Designing a minibinder for a Leeuwenhoekiella lipocalin-like protein

The target is a lipocalin-like domain-containing protein from Leeuwenhoekiella.

Target sequence: MTKSGILLLLLLSLISCGKNDPEAQLKNLNGYWEIENVETPFGKDRAYKFNERIDYIEIQDSTGFRTKVLPRIDGTFVNSDTQEQVTARIIDDSLRLQYRTPFDSWTETVLEANDEKLSVKNDRGMIYSYKKFEKINITD

Starting binder sequence: GDRIKIFISFYDPELDEDIDIELENAPKYAISQGQPVFVEEDGETYLVILDKYNNEDGELEIDAWVIDEDGDELSDVTVDYEDL

Co-folded model of the target and the binder:
């Protein structure tokens, strides 16, 4: 293979990297997320009302759960009594998250997922934006 | 036991009146995000966002915020519920 052919293959992979990369988004979903903002279908934003709620997402092999947790001062979490089952699917170059509880099911499309931010849009036109929640390390 | 009725009250300054909404037969469980409900009352449409969560004692709490047709958030919102 010529050096020009290698450079072309590298350029093609750079074009596809990062913009429409739902597989990379999926790998960034796991962890703790603090909601920051909700955008309504009317196009106006509202900073989320402050409370002590954190969302925890754990997905392996495209399935898992999301649950709301409450952080304690000692660094542990109080778990909710419910979990939302999650199935992740990649459809039309978009990462879709299907949620199921005993009473409801709904879908969210991932708009952004990296090591700092998570944004999703549900099927009612709400956009939820989160920042990564990081525990403060214990200092000496 | 796993259903509730939700009561929501708020003030609409355009109508100069208090609005009372009842949501019948809602599920009694916490969920990670607020669920939007469109409600028509007195000729107006409201977007009600219900945020249900468990507190440190494991009891269900509900927050609500109400958005009018112009996308403006209404104030003086109170919310309560009763078990069915």
């Amino acid at each position: 293979m010529t050096k020009s052919g290698i450079l072309l293959l590298l350029l093609l992979s750079l074009i596809s990297c990062g913009k429409n990369d739902p597989e990379a988004q999926l790998k960034n979903l796991n962890g703790y997320w603090e909601i920051e903002n909700v955008e309504t279908p009317f196009g106006k934003d509202r900073a989320y009302k402050f409370n002590e709620r954190i969302d925890y997402i754990e997905i392996q092999d495209s399935t898992g759960f999301r649950t709301k947790v409450l952080p304690r001062i000692d660094g542990t979490f109080v778990n909710s009594d419910t979990q939302e089952q999650v199935t992740a699917r990649i459809i039309d170059d978009s990462l879709r998250l299907q949620y199921r509880t005993p009473f409801d099911s709904w879908t969210e499309t991932v708009l952004e997922a990296n090591d700092e931010k998570l944004s999703v849009k549900n099927d009612r036109g709400m956009i939820y934006s989160y920042k990564k929640f990081e525990k403060i390390n214990i200092t000496d | 036991g796993d259903r509730i009725k939700i009561f929501i009250s708020f003030y609409d300054p355009e109508l100069d009146e208090d609005i009372d909404i009842e949501l019948e037969n809602a599920p009694k469980y916490a969920i990670s995000q607020g669920q939007p409900v469109f409600v028509e009352e007195d000729g107006e449409t409201y977007l009600v966002i219900l945020d249900k969560y468990n507190n440190e004692d494991g009891e269900l709490e509900i927050d609500a915020w109400v958005i009018d047709e112009d996308g403006d958030e209404l104030s003086d919102v109170t919310v309560d519920y009763e078990d069915l």

All structures and outcomes here are computed predictions, and none has been checked by experiment.

1. What is the verdict on Y29→E in the starting binder? Strongly detrimental to predicted binding. Y29 sits in a binder loop, where it rests against the target's T82, T101 and F103 and hydrogen-bonds to T101. With glutamate, the binder cannot be placed reliably on the target, probably because a smaller, charged side chain is a poor substitute for a ring beside F103. The starting design remains the template, the best design so far and the basis of each new mutant.

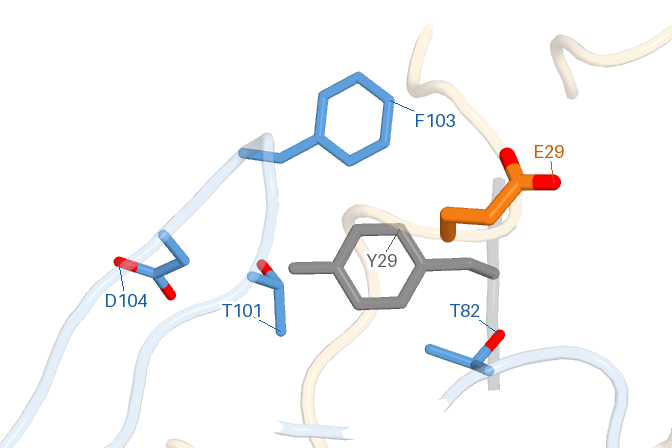
Y29→E, with the old side chain in gray, the new one in orange, and target residues T82, T101, F103 and D104 in blue. Only one of the repeated predictions is pictured each time, with dashes for its possible hydrogen bonds; a bond that most other predictions lack is treated as absent in the text.

2. If the template acquires Y53→E, which way does binding move? Downward, the prediction says. Y53, on the binder's fourth strand, lies against the target's R53. Glutamate might seem a natural partner for arginine, yet the mutant has no dependable binding position. The likely lesson is that this arginine is better served by a broad ring to lie against than by an opposite charge.

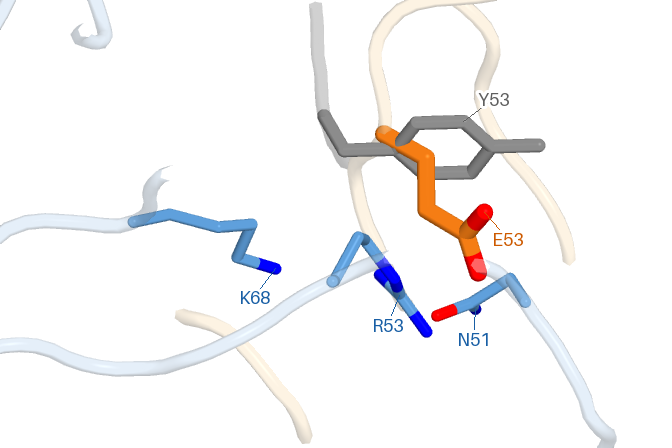
Y53→E superimposed on the template's pose, with target residues N51, R53 and K68.

3. What verdict describes the predicted effect of E73→Y on binding? Decline, and a steep one. Binder loop residue E73 forms a salt bridge with the target's R46. Tyrosine has no charge to sustain that pairing, and the modelled complex becomes uncertain. Here an arginine appears to need an acid, so the template keeps E73.

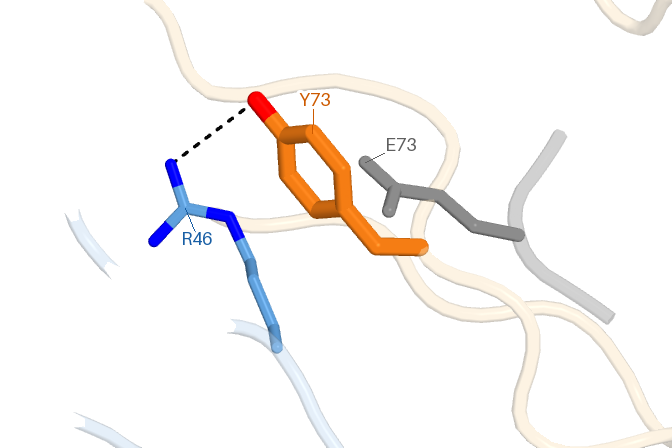
E73→Y, shown with target residue R46.

4. Does I49→V make a better binder, a worse one or an equivalent one? A better one, by prediction. On the binder's fourth strand, valine touches the target's M126 just as isoleucine does. Elsewhere, binder W65 gains contact with target T40, while binder D70 loses a backbone hydrogen bond to target K44. Trimming one carbon may let neighboring side chains settle closer while preserving the branched shape that suits a strand. This mutant becomes the template.

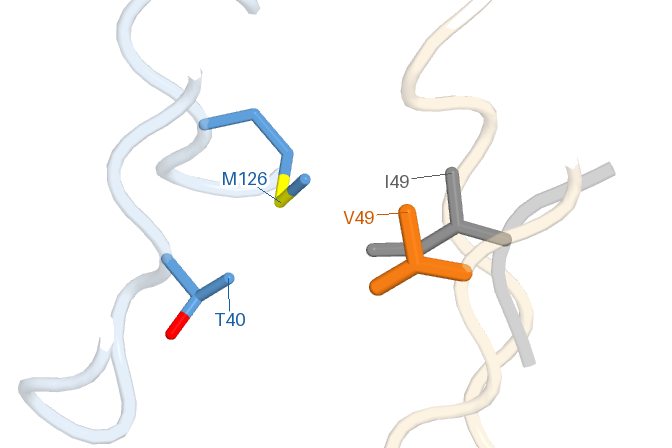
I49→V, shown with target residues T40 and M126.

5. Is binding kept or lost with Y29→E, now that V49 is in place? Much of it is predicted to be lost. In this template the binder's Y29 leans only on the target's T82, so it might look dispensable. Glutamate nevertheless leaves the binder without a reliable placement, suggesting that sparse contacts in one model can understate a residue's importance.

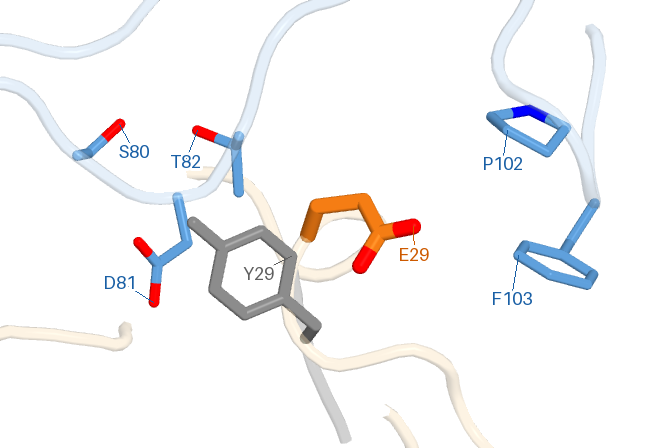
Y29→E, shown with target residues S80, D81, T82, P102 and F103.

6. How should G1→V be judged? As highly detrimental to modelled binding. The binder's first residue only grazes the target's F103, and valine might be expected to add a hydrophobic contact there. Instead, no convincing complex emerges. So faint a contact does not explain so large an effect, and glycine stays.

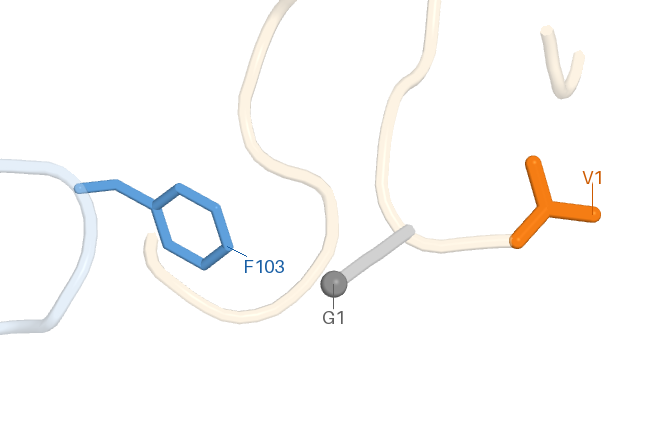
G1→V superimposed on the template's pose, with target residue F103.

7. Suppose the template takes on N54→I: where does predicted binding go? Sharply down. N54, on the binder's fourth strand, merely brushes the target's R53, yet with isoleucine the binder's position is unresolved. A polar side chain may suit this edge of the interface better, though the contacts offer little explanation.

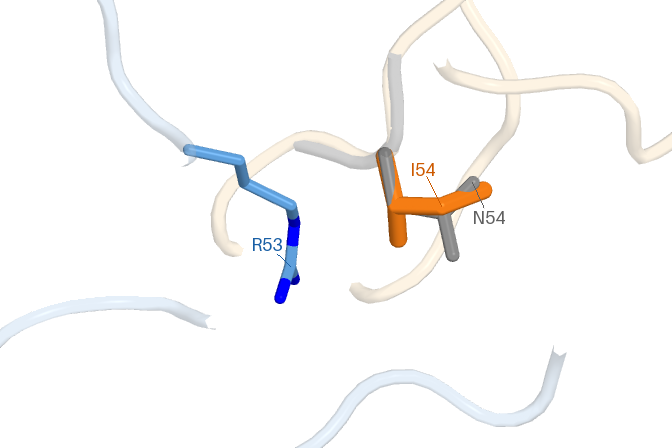
N54→I superimposed on the template's pose, with target residue R53.

8. What does D51→L mean for computed binding? Decline. D51, also on the binder's fourth strand, hydrogen-bonds to the target's Y48. Leucine instead presses against target R46 and Y48, and the binder shifts. Binder K52 gains a backbone hydrogen bond to target N51, and binder Y53 meets target Y48 and K49, but the binder's Y29 and F38 lose touch with target T82 and P41, respectively. The new contacts apparently do not repay those given up.

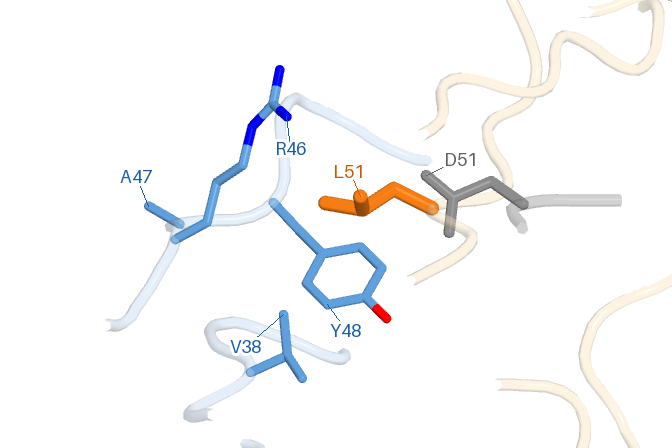
D51→L, shown with target residues V38, R46, A47 and Y48.

9. Is the D51→E mutant better, worse or equivalent? It is predicted to bind better. Glutamate keeps both the negative charge and the hydrogen bond to the target's Y48, which leucine cannot provide. Its extra length may allow that bond with less strain, although the unchanged pairing does not itself explain the gain. E51 joins V49 in the template.

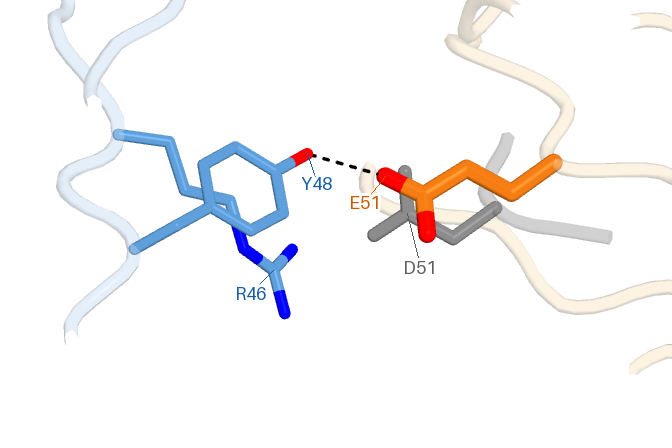
D51→E, shown with target residues R46 and Y48.

10. With V49 and E51 both present, does Y29→E preserve binding or lose it? Predicted binding falls steeply. The binder's Y29 now nestles among target T82, T101, P102 and F103 and hydrogen-bonds to the backbone of target Q83. Glutamate again yields no trustworthy complex. The same result on three templates points to a lasting need for the tyrosine.

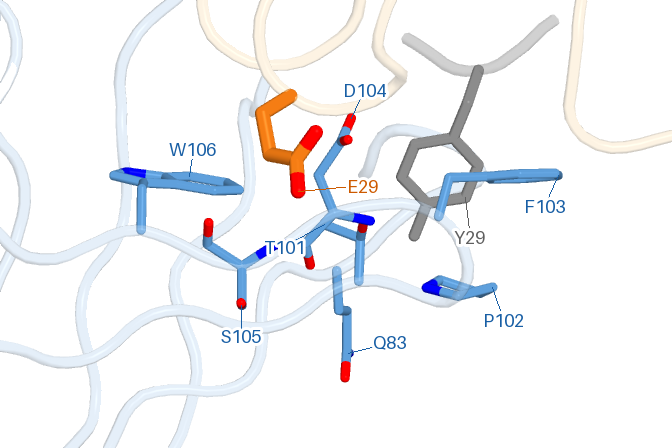
Y29→E superimposed on the template's pose, with target residues including Q83, T101, P102 and F103.

11. What is the verdict on A30→M? Very detrimental, according to the prediction. Binder loop residue A30 makes a backbone hydrogen bond with the target's T82. Methionine loses it and only skims target D104, while binder Y29 parts from target T101 and binder E69 from target F42. The longer side chain may unseat the loop without finding a useful contact of its own.

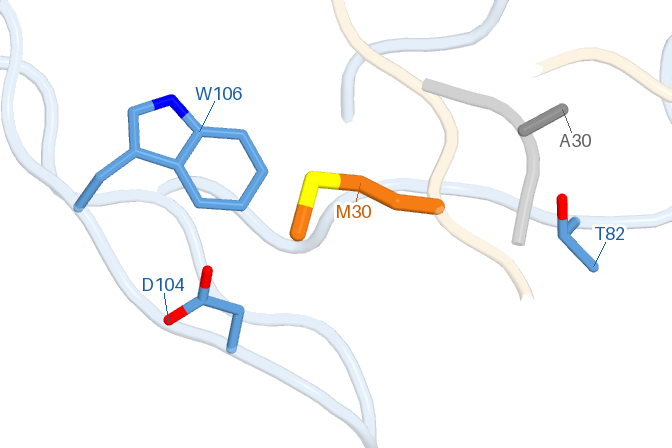
A30→M, shown with target residues T82, D104 and W106.

12. If the template receives A30→S instead, which way is binding expected to move? Far downward. Serine adds only a hydroxyl and could in principle keep the backbone bond to the target's T82, but the mutant cannot be positioned with any certainty. Bulk alone therefore cannot account for both results. This binder loop seems to need something both small and nonpolar, and alanine stays.

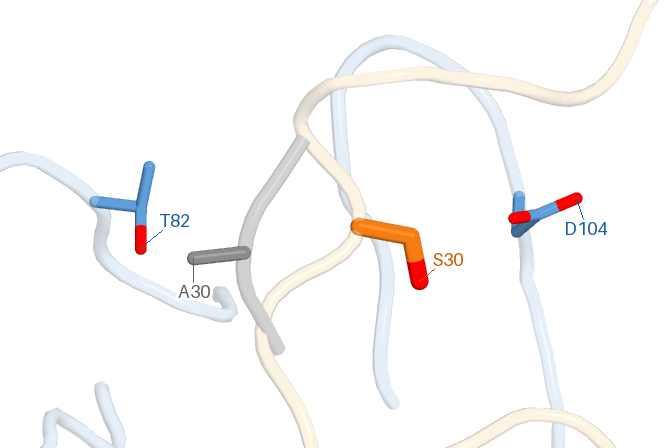
A30→S superimposed on the template's pose, with target residues T82 and D104.

13. Which verdict sums up I67→V for predicted binding? Improvement. On the binder's fifth strand, I67 contacts the target's F42 and K44. Valine keeps only F42, while binder P36 gains a backbone hydrogen bond to target R124. As at binder position 49, a smaller branched side chain may permit a closer fit elsewhere. The template now carries V49, E51 and V67.

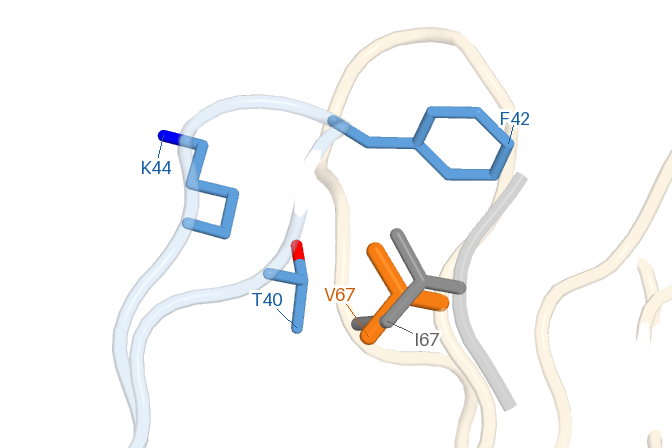
I67→V, shown with target residues T40, F42 and K44.

14. Does P36→I leave the binder better, worse or about the same? Far worse in predicted binding. P36, on the binder's third strand, sits against target R124 and M126 and has the backbone bond to R124. Isoleucine retains only M126. The binder's E51 and D63 gain salt bridges to target R53, but binder I31 leaves target E84, and binder Q33 loses hydrogen bonds to target R66 and Y130. Proline's rigid ring plausibly holds the preceding loop in place.

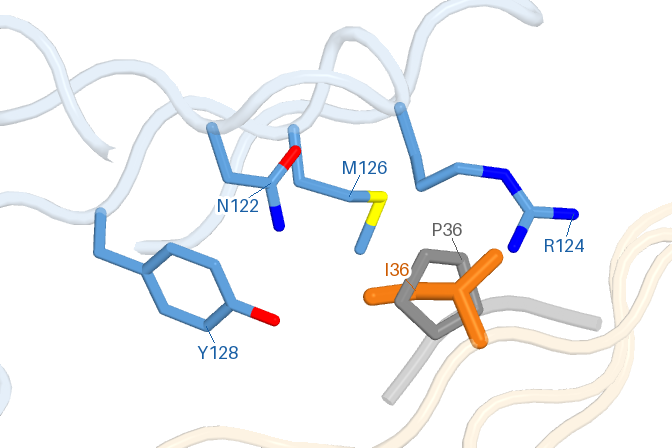
P36→I, shown with target residues N122, R124, M126 and Y128.

15. Is binding lost or retained with E56→L? It is predicted to decline. Binder loop residue E56 lies against the target's L70, and leucine keeps that contact with a seemingly better hydrophobic match. However, binder I31 separates from target E84 and W106, and binder Q33 loses its hydrogen bond to target R66. The cost appears to arise away from the mutation, so E56 remains.

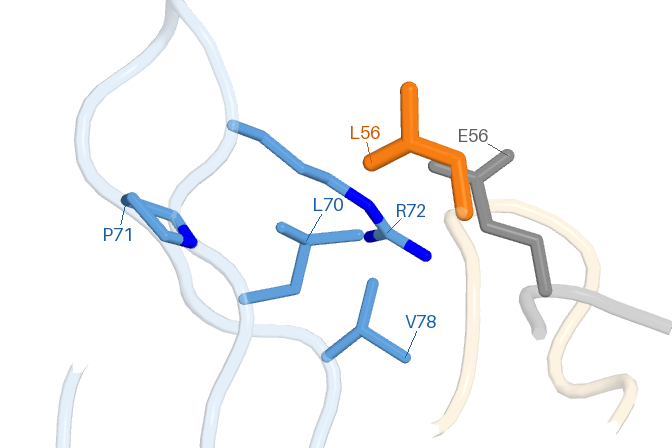
E56→L, shown with target residues L70, P71, R72 and V78.

16. How should Y29→F be judged? As severely detrimental to computed binding. Phenylalanine still meets the target's T82 and F103, but loses T101, P102 and the hydrogen bond to the Q83 backbone. The binder's S32 and Q33 also give up interactions with target R66, and Q33 its bond to target E108. A new backbone bond from binder Q33 to target Y128 and a salt bridge from binder E51 to target R53 do not compensate. Tyrosine's hydroxyl seems to matter along with its ring.

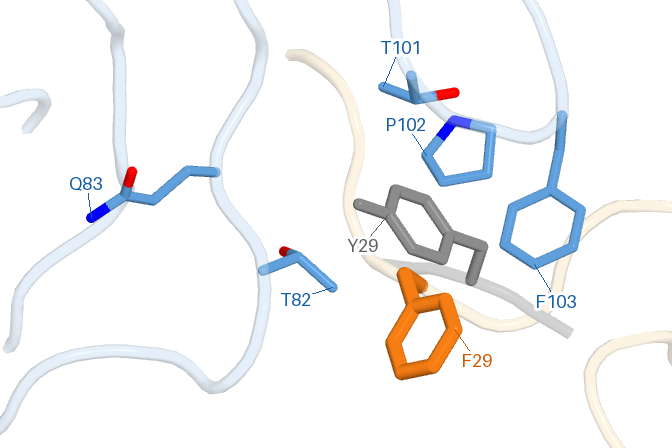
Y29→F, shown with target residues T82, Q83, T101, P102 and F103.

17. Were the template to acquire Y53→F, where would binding head? Downward, in the model. The ring still lies against the target's R53, and binder N54 gains a hydrogen bond to the backbone of target D81. Yet binder Y29 loses its bond to target Q83 and its contacts with target T101 and P102. The hydroxyl may help orient the whole binder, though the local contacts do not show how. The template keeps Y53.

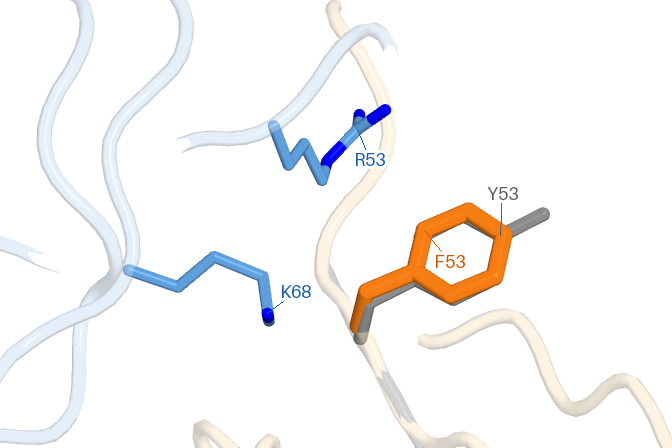
Y53→F, shown with target residues R53 and K68.

The best design overall is mutant 13, which combines I49→V, D51→E and I67→V. Its interface is modelled with confidence, and its predicted binding is far better than that of the starting design.

Final binder sequence: GDRIKIFISFYDPELDEDIDIELENAPKYAISQGQPVFVEEDGETYLVVLEKYNNEDGELEIDAWVVDEDGDELSDVTVDYEDL

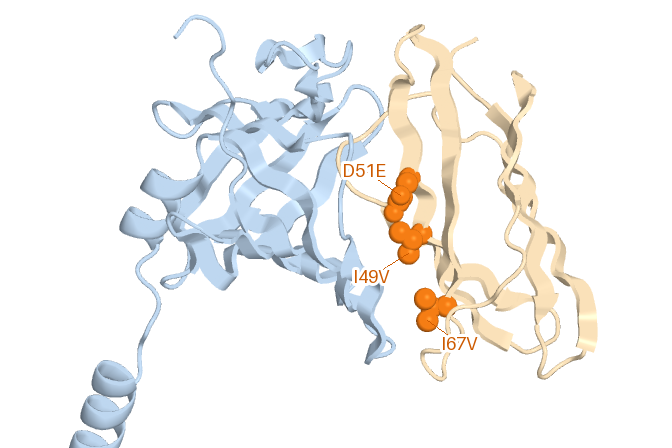
The whole final complex, with the target in pale blue, the binder in pale orange, and side chains that differ from the start as orange spheres.

The predictions favor a binder that holds the target through its loop around positions 29 to 34. Position 29 needs tyrosine, with a ring for target T82, T101, P102 and F103 and a hydroxyl for the Q83 backbone. Alanine at 30 and proline at 36 appear to keep this stretch in shape, so that binder I31 meets target E84 and W106, and binder S32 and Q33 form hydrogen bonds among target R66, E84, E108 and Y130.

Along the binder's strands, the predictions prefer compact valines at 49 and 67, facing target M126 and F42, beside the hydrophobic contacts of binder F38, L47 and W65. They also favor glutamate at 51 to hydrogen-bond with target Y48, tyrosine at 53 to lie against target R53, and glutamate at 73 to pair with target R46.

They disfavor replacing either of these tyrosines with glutamate or even phenylalanine, putting methionine or serine at 30, exchanging the proline at 36 for isoleucine, and trading the charge at 73 for a ring. Added hydrophobicity at binder positions 1, 51, 54 and 56 is also best avoided, since even a well-matched local contact can come at the expense of the fit elsewhere.